The chemical problem here was how to grip a mostly helical surface where a few nonpolar side chains lie among many charged ones. A binder has to cover the greasy patches without burying a charge that has no partner. The target was an HTH tetR-type domain-containing protein from Pedobacter antarcticus, and the binder was a nanobody. Every structure and every effect of a swap was computed, not measured.

Target sequence: MENEKEDIRRDIVEASKSIFKKDGYNKVTMDDIAKAALKGRSSLYHYFKNKQEIFEAMAIDEFLIIHHQAKSKISAQLSFEENLKKYSETKIDGLKLLTKKYTSILRDLKGNHILLYKLQSQMASLEINVFKHLLRSGVRNGEIKKMDDNDIDYLALAIVTAIGSLEKELILFEKIEDATNRSFWLINILVKGLQ

Starting nanobody: QVQLQESGGGLVQAGGSLRLSCAASGHTGRIRLIGWFRQAPGKEREFVGAIIWSGDTTSYADSVKDRFTISRDNAKNTVYLEMNNLKPEDTAVYYCAAQVNPGGSSDGLFGFDYWGQGTQVTVSS

Computed backbone of the complex, before any changes:
């Protein structure tokens, strides 16, 4: 019963990917998505309030894959700085591929600050645990300054926000080829400040 | 609650192919992501690849990229790991895992909520 409703929601999100890929965000209507999902328009509203909810679900699902790929590069054999760089590099490589896959969406996102904020906030909530993990490990291993859990929580949020905002600007304003180097520069500054 | 059951493991010669299955049951509608992991004797469990439960987007570890493919059966709650051009270093216990709450606990790096029992894959020279 709950599984059947969630299966239908996932089918709607899956069907919407091709439409958003083709037409971007601005042009797509709930009718377009309903047609692609082989659903009636009124049936679609049973599962989603509007197209923004469907788009957010799609975008976060795409990011989850990139996020897990980036986490897979973290290793206890690497230093704190090396792990930050490896995560960031892998994330940026994934985001580069995503922007190529969804060029029409990228064009529409440049002018939609509310949608961008919501997407960035959701991505940050996924990433903060990774950065808490890395900070705790770095403190435990003596790689960075001793600090309590409260400081770790705030610092993790600050790092996620700073790196994410830089990446967003570089991607949205077509400077993605610089993104890895610029992220590494920021990470190097941060790590030196934590030593 | 989600239950995961791996199957399809076995012995295969180097260069051969094998297909693993991960059957999901229970509250499968809450699954966001299915991951495959492996653990060789004396080594840590390592990420192999993952698929969005929608069945559209996949990711792979570098060591298996271009040799392994993850797919989902639309009619079943089953995810597959198709392994081609197998090498002796692919020998391991393979696990599938389900992520339900991706923004959840801070108790682990990957944050997968449910795990299968594992299936052995042995690649002989």
């Amino acid at each position: 019963m709950e599984n059947e409703k969630e299966d239908i929601r996932r089918d709607i999100v899956e069907a919407s990917k091709s439409i958003f890929k083709k037409d971007g965000y601005n042009k797509v209507t709930m009718d377009d998505i309903a047609k692609a999902a082989l659903k009636g328009r009124s049936s679609l509203y049973h599962y989603f309030k509007n197209k923004q909810e469907i788009f957010e679900a799609m975008a976060i699902d795409e990011f989850l894959i990139i996020h897990h790929q980036a986490k897979s590069k973290i290793s206890a054999q690497l230093s704190f700085e090396e792990n930050l760089k490896k995560y960031s590099e892998t994330k940026i490589d994934g985001l580069k591929l995503l922007t190529k896959k969804y060029t029409s969406i990228l064009r529409d996102l440049k002018g939609n600050h509310i949608l961008l904020y919501k997407l960035q906030s959701q991505m940050a909530s996924l990433e903060i645990n990774v950065f808490k993990h890395l900070l705790r490990s770095g403190v435990r291993n003596g790689e960075i300054k001793k600090m309590d859990d409260n400081d770790i929580d705030y610092l993790a949020l600050a790092i996620v926000t700073a790196i994410g905002s830089l990446e967003k600007e570089l991607i949205l304003f077509e400077k993605i080829e610089d993104a890895t180097n610029r992220s590494f520069w920021l990470i190097n500054i941060l790590v030196k400040g934590l030593q | 609650q989600v239950q995961l059951q791996e199957s399809g493991g076995g012995l295969v010669q180097a260069g051969g192919s094998l297909r693993l299955s991960c059957a999901a049951s229970g509250h499968t509608g809450r699954i966001r992501l299915i991951g495959w992991f492996r653990q060789a004797p004396g080594k840590e469990r390592e990420f192999v690849g993952a698929i969005i439960w929608s069945g559209d987007t996949t990711s792979y570890a570098d060591s298996v990229k271009d040799r392994f493919t993850i797919s989902r059966d639309n009619a079943k709650n089953t995810v597959y790991l198709e392994m081609n051009n197998l090498k002796p270093e692919d020998t391991a216990v393979y696990y599938c895992a389900a992520q339900v709450n991706p923004g959840g606990s801070s108790d682990g790096l990957f944050g997968f909520d449910y795990w299968g029992q594992g299936t052995q894959v042995t690649v002989s020279s």

Numbering runs sequentially along each chain, with no antibody scheme. Each mutant was compared with the template, meaning the best design up to that point.

### Mutant 1: position 109

This mutant had histidine in place of Leu109, a CDR3 residue that lay against target Lys71, Ile74, Val130 and His133 and hydrogen-bonded to Lys71 through its backbone. The predicted effect on binding was to reduce it sharply. No reliable pose emerged. Histidine probably suited this largely nonpolar patch poorly.

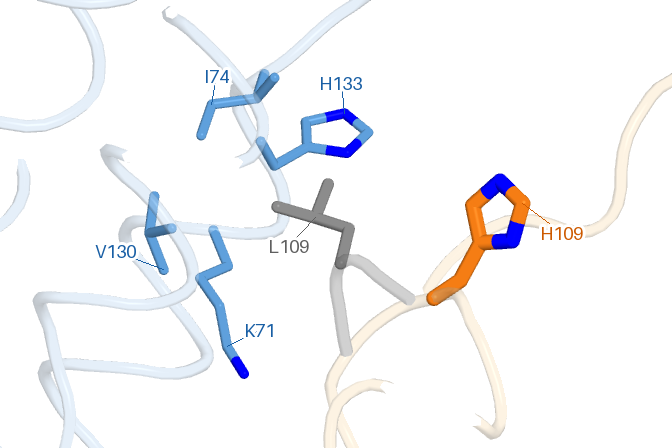
Histidine (orange) in place of Leu109 (gray), overlaid on the earlier pose, with target Lys71, Ile74, Val130 and His133 (blue). Throughout, dashed lines are the polar contacts of just the one model drawn; the text follows the consensus of the predictions, so the two can differ.

### Mutant 2: positions 54 and 103

Aspartate went in place of Ser54 in CDR2, and asparagine in place of Gly103 in CDR3. The serine had grazed target Arg10, Glu14 and Lys17, and the glycine target Ser125, Leu126 and Asn129. Binding-wise, the mutant was predicted to be badly impaired. It could not be placed with confidence, so neither the cause nor the responsible swap was clear.

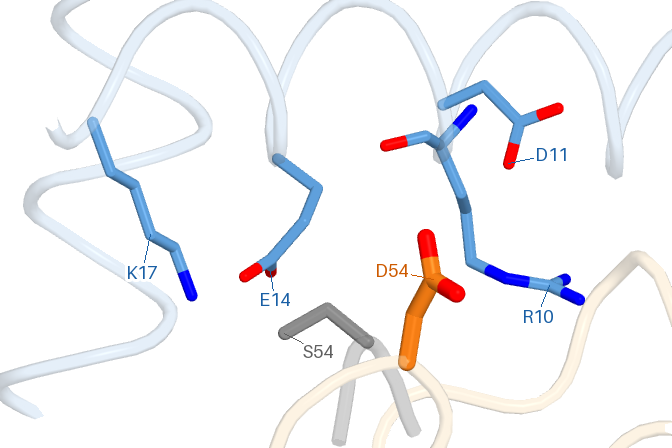
Aspartate in place of Ser54, with target Arg10, Asp11, Glu14 and Lys17.

### Mutant 3: positions 56 and 109

Next came tyrosine in place of Asp56, CDR2's salt-bridge partner for target Lys17, and glutamine in place of Leu109 at the patch around target Val130. The pair was a large predicted loss for binding, and the pose was uncertain. A second polar replacement for Leu109 had fared badly, although losing the salt bridge could also have mattered.

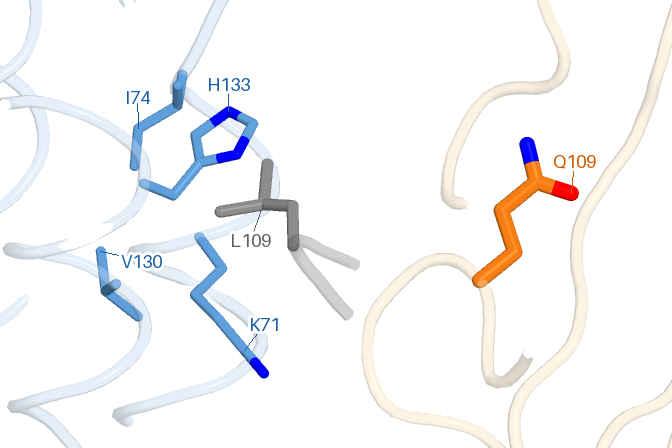
Glutamine in place of Leu109, overlaid on the earlier pose, with target Lys71, Ile74, Val130 and His133.

### Mutant 4: position 108

Glutamate went in place of Gly108, a CDR3 residue with no consistent target contact. The swap likely favored complex formation, and this mutant became the template.

The glutamate found no steady partner either. Elsewhere, binder Arg72 gained a salt bridge to target Glu14, binder Ser106 settled against target Asn129 and Lys132, and binder Phe110 lost a backbone hydrogen bond to target His68. Replacing a flexible glycine may have helped indirectly by shaping the loop.

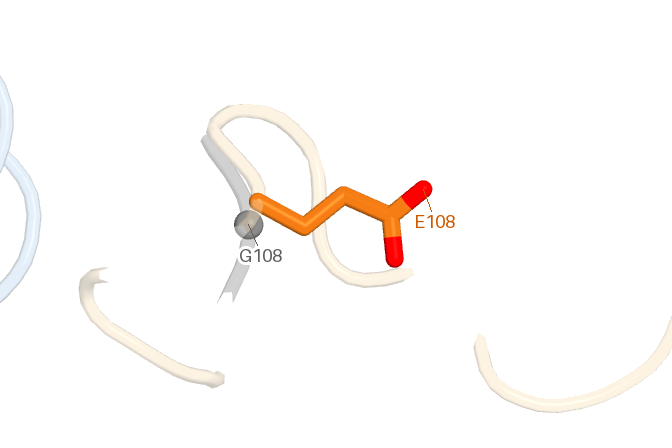
Glutamate in place of Gly108, with no target residue near enough to draw.

### Mutant 5: position 26

This one had alanine in place of Gly26 in CDR1, whose backbone hydrogen-bonded to target Asn3. It probably made little difference to predicted binding, and the template stayed. The alanine held no lasting contact, suggesting that the bond was worth little.

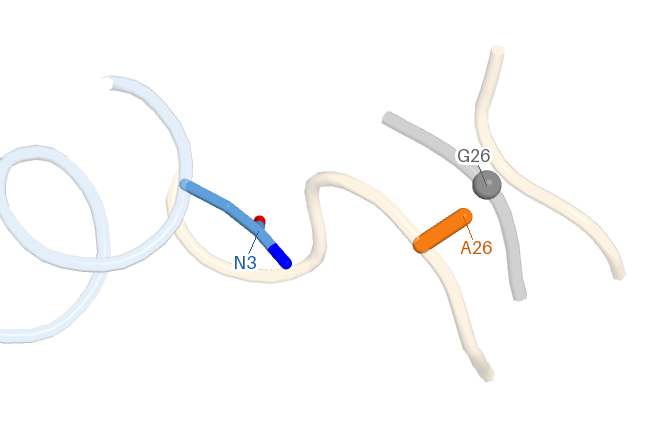
Alanine in place of Gly26, with target Asn3.

### Mutant 6: position 102

Arginine went in place of Pro102 in CDR3, which rested on target Leu64 and Leu126. What this did to modelled binding was weaken it greatly. No trustworthy pose remained. A long, charged side chain was presumably a poor match for two leucines.

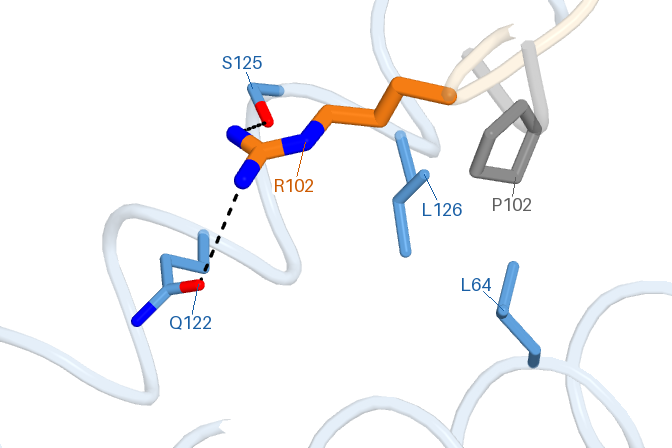
Arginine in place of Pro102, with target Leu64, Gln122, Ser125 and Leu126.

### Mutant 7: positions 52 and 103

The swaps were glutamate in place of Ile52, a CDR2 residue lying against target Asp61 and Ile65, and serine in place of Gly103, whose backbone bonded to target Asn129. In terms of predicted binding, the mutant was impaired.

Ser103 kept the backbone bond, while Glu52 retained only target Ile65. Neighboring binder Trp53 and Ser54 lost their packing on target Arg10, and Ser54 its hydrogen bond to target Asp61, although CDR1 gained backbone bonds to Arg10. Repulsion between the new glutamate and target Asp61 was a plausible cause, but neither swap was tested alone.

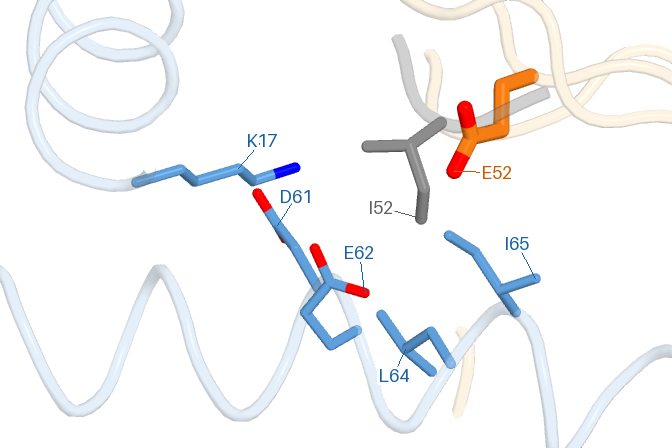
Glutamate in place of Ile52, with target Asp61, Glu62 and Ile65.

### Mutant 8: positions 50 and 99

Tyrosine went in place of Ala50 in CDR2, which just brushed target Ile65, and serine in place of Gln99 in CDR3, which hydrogen-bonded to target His68. Together they were a heavy loss for computed binding, leaving no dependable pose. The ring may have crowded the helix, or the serine may have been too short to reach the histidine.

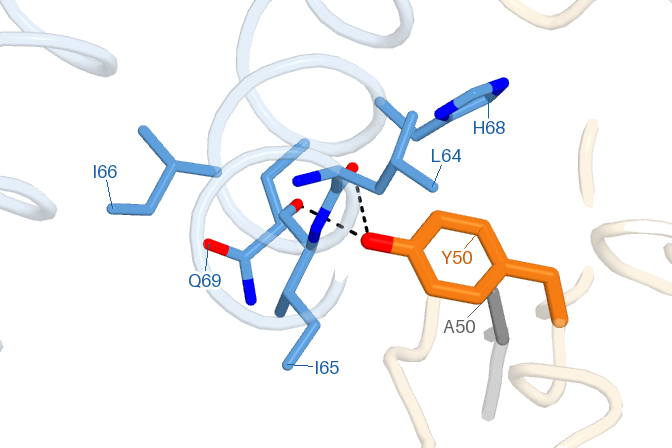
Tyrosine in place of Ala50, with target Ile65, His68 and Gln69.

### Mutant 9: position 110

This mutant had arginine in place of Phe110 in CDR3, which covered target His68, Lys71 and Ser72 and made a backbone bond to Lys71. The swap likely favored complex formation by a wide margin, and it gave the new template.

Arg110 itself had no stable contact. Binder Phe47, in the framework, now met target His68. Binder Arg32 left target Leu64 and bonded to the backbone of target Ala57, while approaching the like-charged target Arg9. Backbone bonds to target Asn3 and Asn129 disappeared. The binder may have reseated, but these contacts did not explain so large a gain.

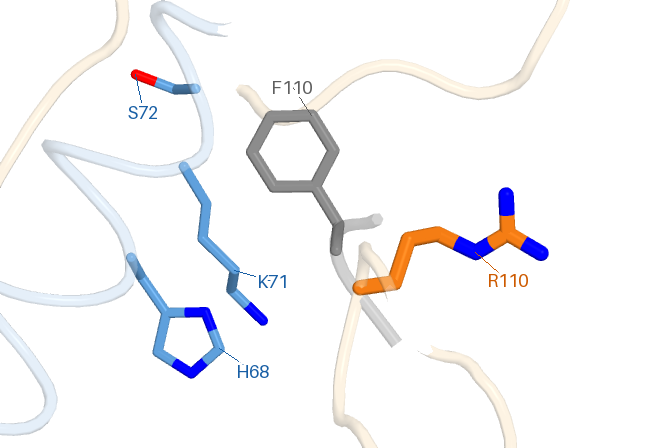
Arginine in place of Phe110, with target His68, Lys71 and Ser72.

### Mutant 10: positions 57 and 102

Serine went in place of Thr57 in CDR2, and leucine in place of Pro102. The threonine had hydrogen-bonded to target Glu62 and Lys101 and touched Ile65, while the proline sat on target Leu64. The pair was predicted to improve binding, and both swaps joined the template.

Ser57 kept only the Glu62 bond, whereas Leu102 reached target Ile60 as well as Leu64. Broader nonpolar packing would fit the earlier result with arginine at 102, though the credit could not be divided.

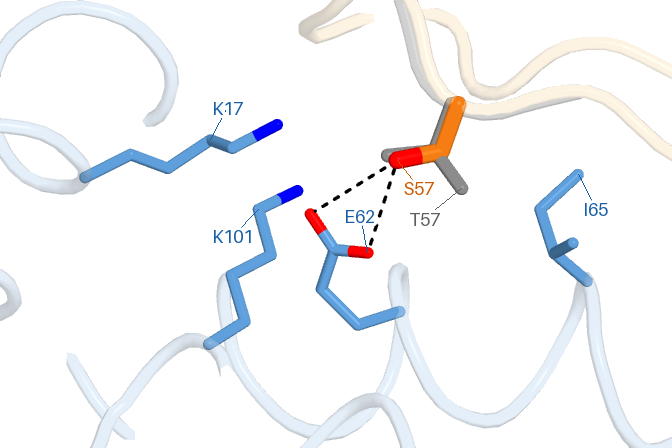
Serine in place of Thr57, with target Glu62, Ile65 and Lys101.

### Mutant 11: positions 105 and 112

CDR3 received threonine in place of Ser105, which had no regular partner, and alanine in place of Phe112, which leaned on target His68. The expected effect on binding was a steep reduction.

Neither new residue held a contact. Binder Leu33 and Gln99 also came off target Leu64, although binder Leu109 picked up target Ile74. Removing the ring may have cost both direct packing and support for its neighbors, but this pair alone could not show that.

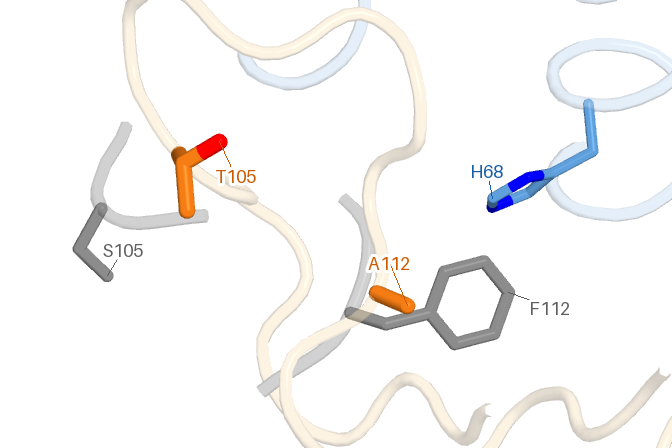
Alanine in place of Phe112 and threonine in place of Ser105, with target His68.

### Mutant 12: positions 32 and 108

Tyrosine went in place of Arg32 in CDR1, and leucine in place of Glu108, which lacked steady contacts. The arginine had formed a salt bridge with target Asp61 and bonded to the target's Ala57 backbone, near its Arg9. Binding-wise, the mutant was modelled as severely impaired, with no convincing pose. The lost salt bridge was a reasonable suspect, as was a change in CDR3 shape.

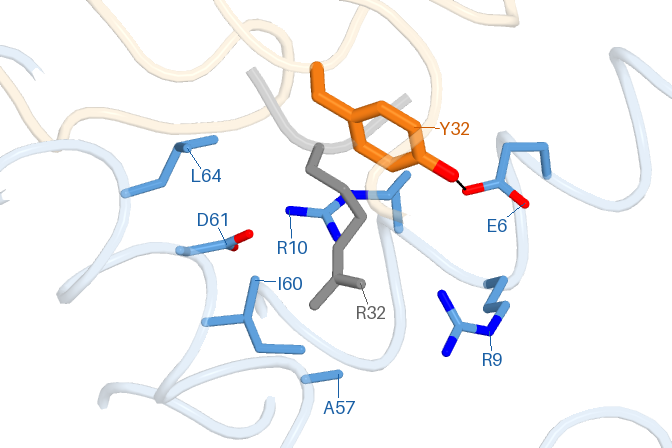
Tyrosine in place of Arg32, with target Arg9, Ala57 and Asp61.

### Mutant 13: position 105

Here the only swap was threonine in place of Ser105, which had no persistent contact. It was predicted to be roughly binding-neutral and was not kept. Thr105 also stayed free, while binder Ser54 gained packing on target Arg10. This pointed to the removal of Phe112 as the damaging swap in mutant 11.

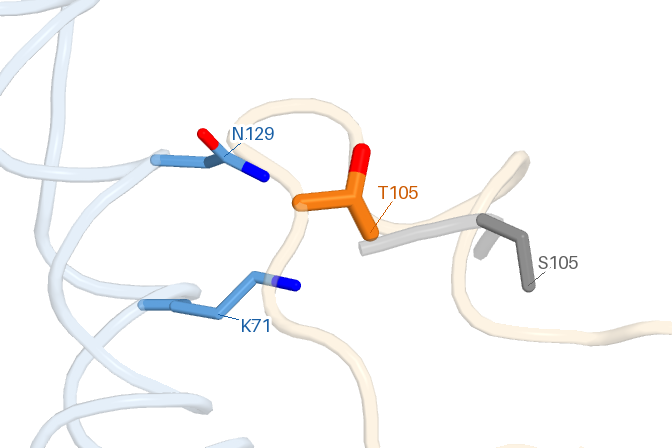
Threonine in place of Ser105, with the old binder overlaid on the new pose, near target Lys71 and Asn129.

### Mutant 14: positions 103, 105 and 110

This mutant combined aspartate in place of Gly103, threonine in place of Ser105 and tryptophan in place of Arg110. The glycine had skimmed target Ser125, the serine had no steady partner, and the arginine by now made a backbone bond to target Lys71. The combination likely favored complex formation, and all three entered the template.

Trp110 kept that bond and packed against target His68, Lys71 and Ser72. Asp103 and Thr105 only grazed target Ser125 and Asn129, respectively. Binder Leu102 traded target Ile60 for Leu126, and binder Ser57 reached target Ile65. The indole may have helped, but it was never tested alone, and phenylalanine had touched the same residues yet fared much worse than arginine.

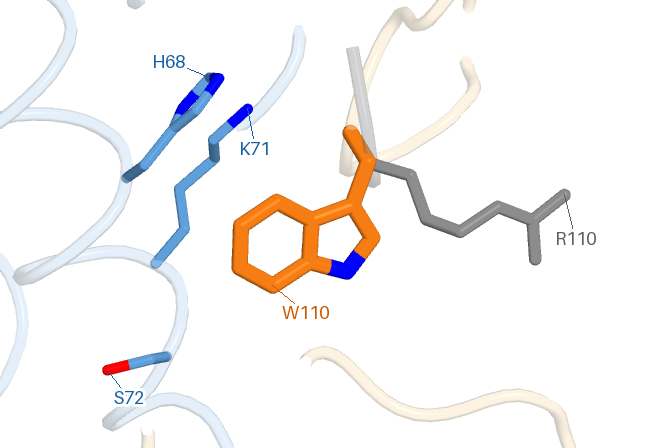
Tryptophan in place of Arg110, with target His68, Lys71 and Ser72.

### Mutant 15: leucine at 57

Leucine went in place of Ser57, which hydrogen-bonded to target Glu62 and touched Ile65. By the prediction, it probably impaired binding. Leu57 lay against target Asp61, Glu62 and Ile65 without the hydrogen bond, and CDR1 contacts shifted from target Asp7 and Ala57 toward Asn3. Covering two carboxylates with a bulky hydrocarbon was likely costly.

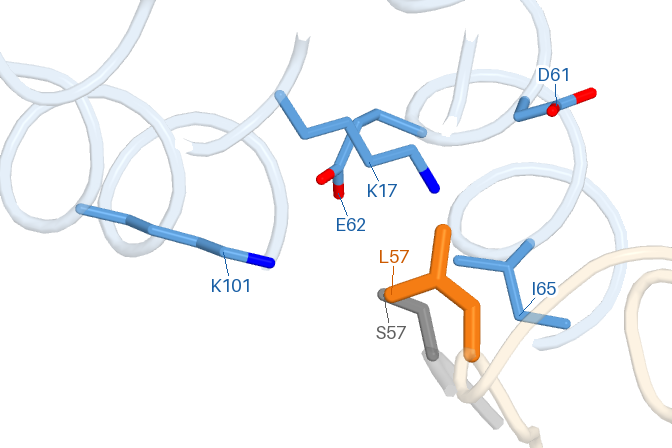
Leucine in place of Ser57, with target Asp61, Glu62 and Ile65.

### Mutant 16: histidine at 57

Histidine went in place of Ser57, again at target Glu62 and Ile65. The computed effect on binding was to reduce it. His57 preserved both the hydrogen bond and the packing, and binder Leu102 regained target Ile60, so the contacts did not explain the drop. Together with leucine, it suggested a preference for something small here.

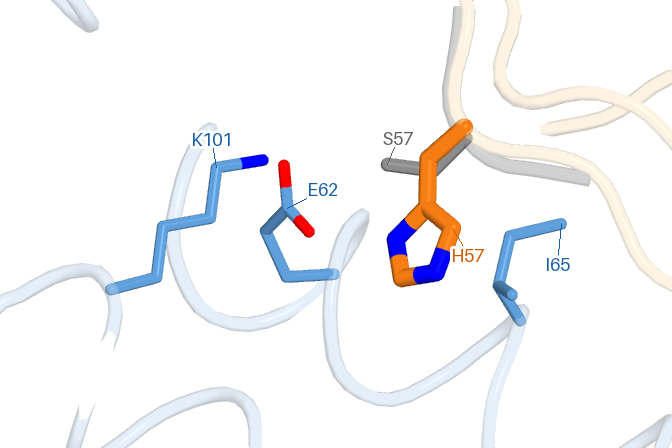
Histidine in place of Ser57, with target Glu62, Ile65 and Lys101.

### The resulting design

The best design was mutant 14, carrying Ser57, Leu102, Asp103, Thr105, Glu108 and Trp110. It was predicted to bind far better than the starting nanobody, with a confidently modelled interface.

Final sequence: QVQLQESGGGLVQAGGSLRLSCAASGHTGRIRLIGWFRQAPGKEREFVGAIIWSGDSTSYADSVKDRFTISRDNAKNTVYLEMNNLKPEDTAVYYCAAQVNLDGTSDELWGFDYWGQGTQVTVSS

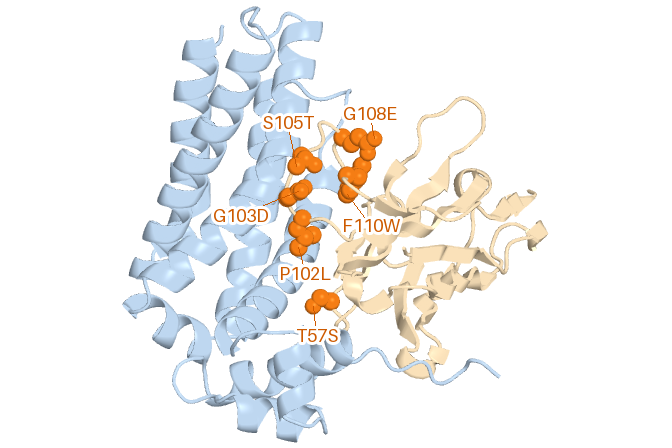
The final complex, with the target pale blue, the binder pale orange and the changed side chains as orange spheres.

The predictions favored nonpolar side chains along the target's helices: binder Leu109 against target Val130 and His133, Leu102 against target Leu64 and Leu126, Ile52 against target Ile65, and aromatic Phe112 against target His68. Around these, the best design kept polar partners, pairing binder Arg32 with target Asp61, Gln99 with target His68, and a small hydroxyl residue at 57 with target Glu62. Glutamate was preferred to glycine at binder position 108, apparently indirectly. At 110, arginine beat phenylalanine, and tryptophan did better still as part of a combination.

On the binder, the predictions argued against polar residues at 109, arginine at 102, bulk at 57 and trimming the ring at 112. More tentatively, because the swaps came in pairs, they also disfavored an acid at 52, a large ring at 50, and giving up Arg32 or Gln99.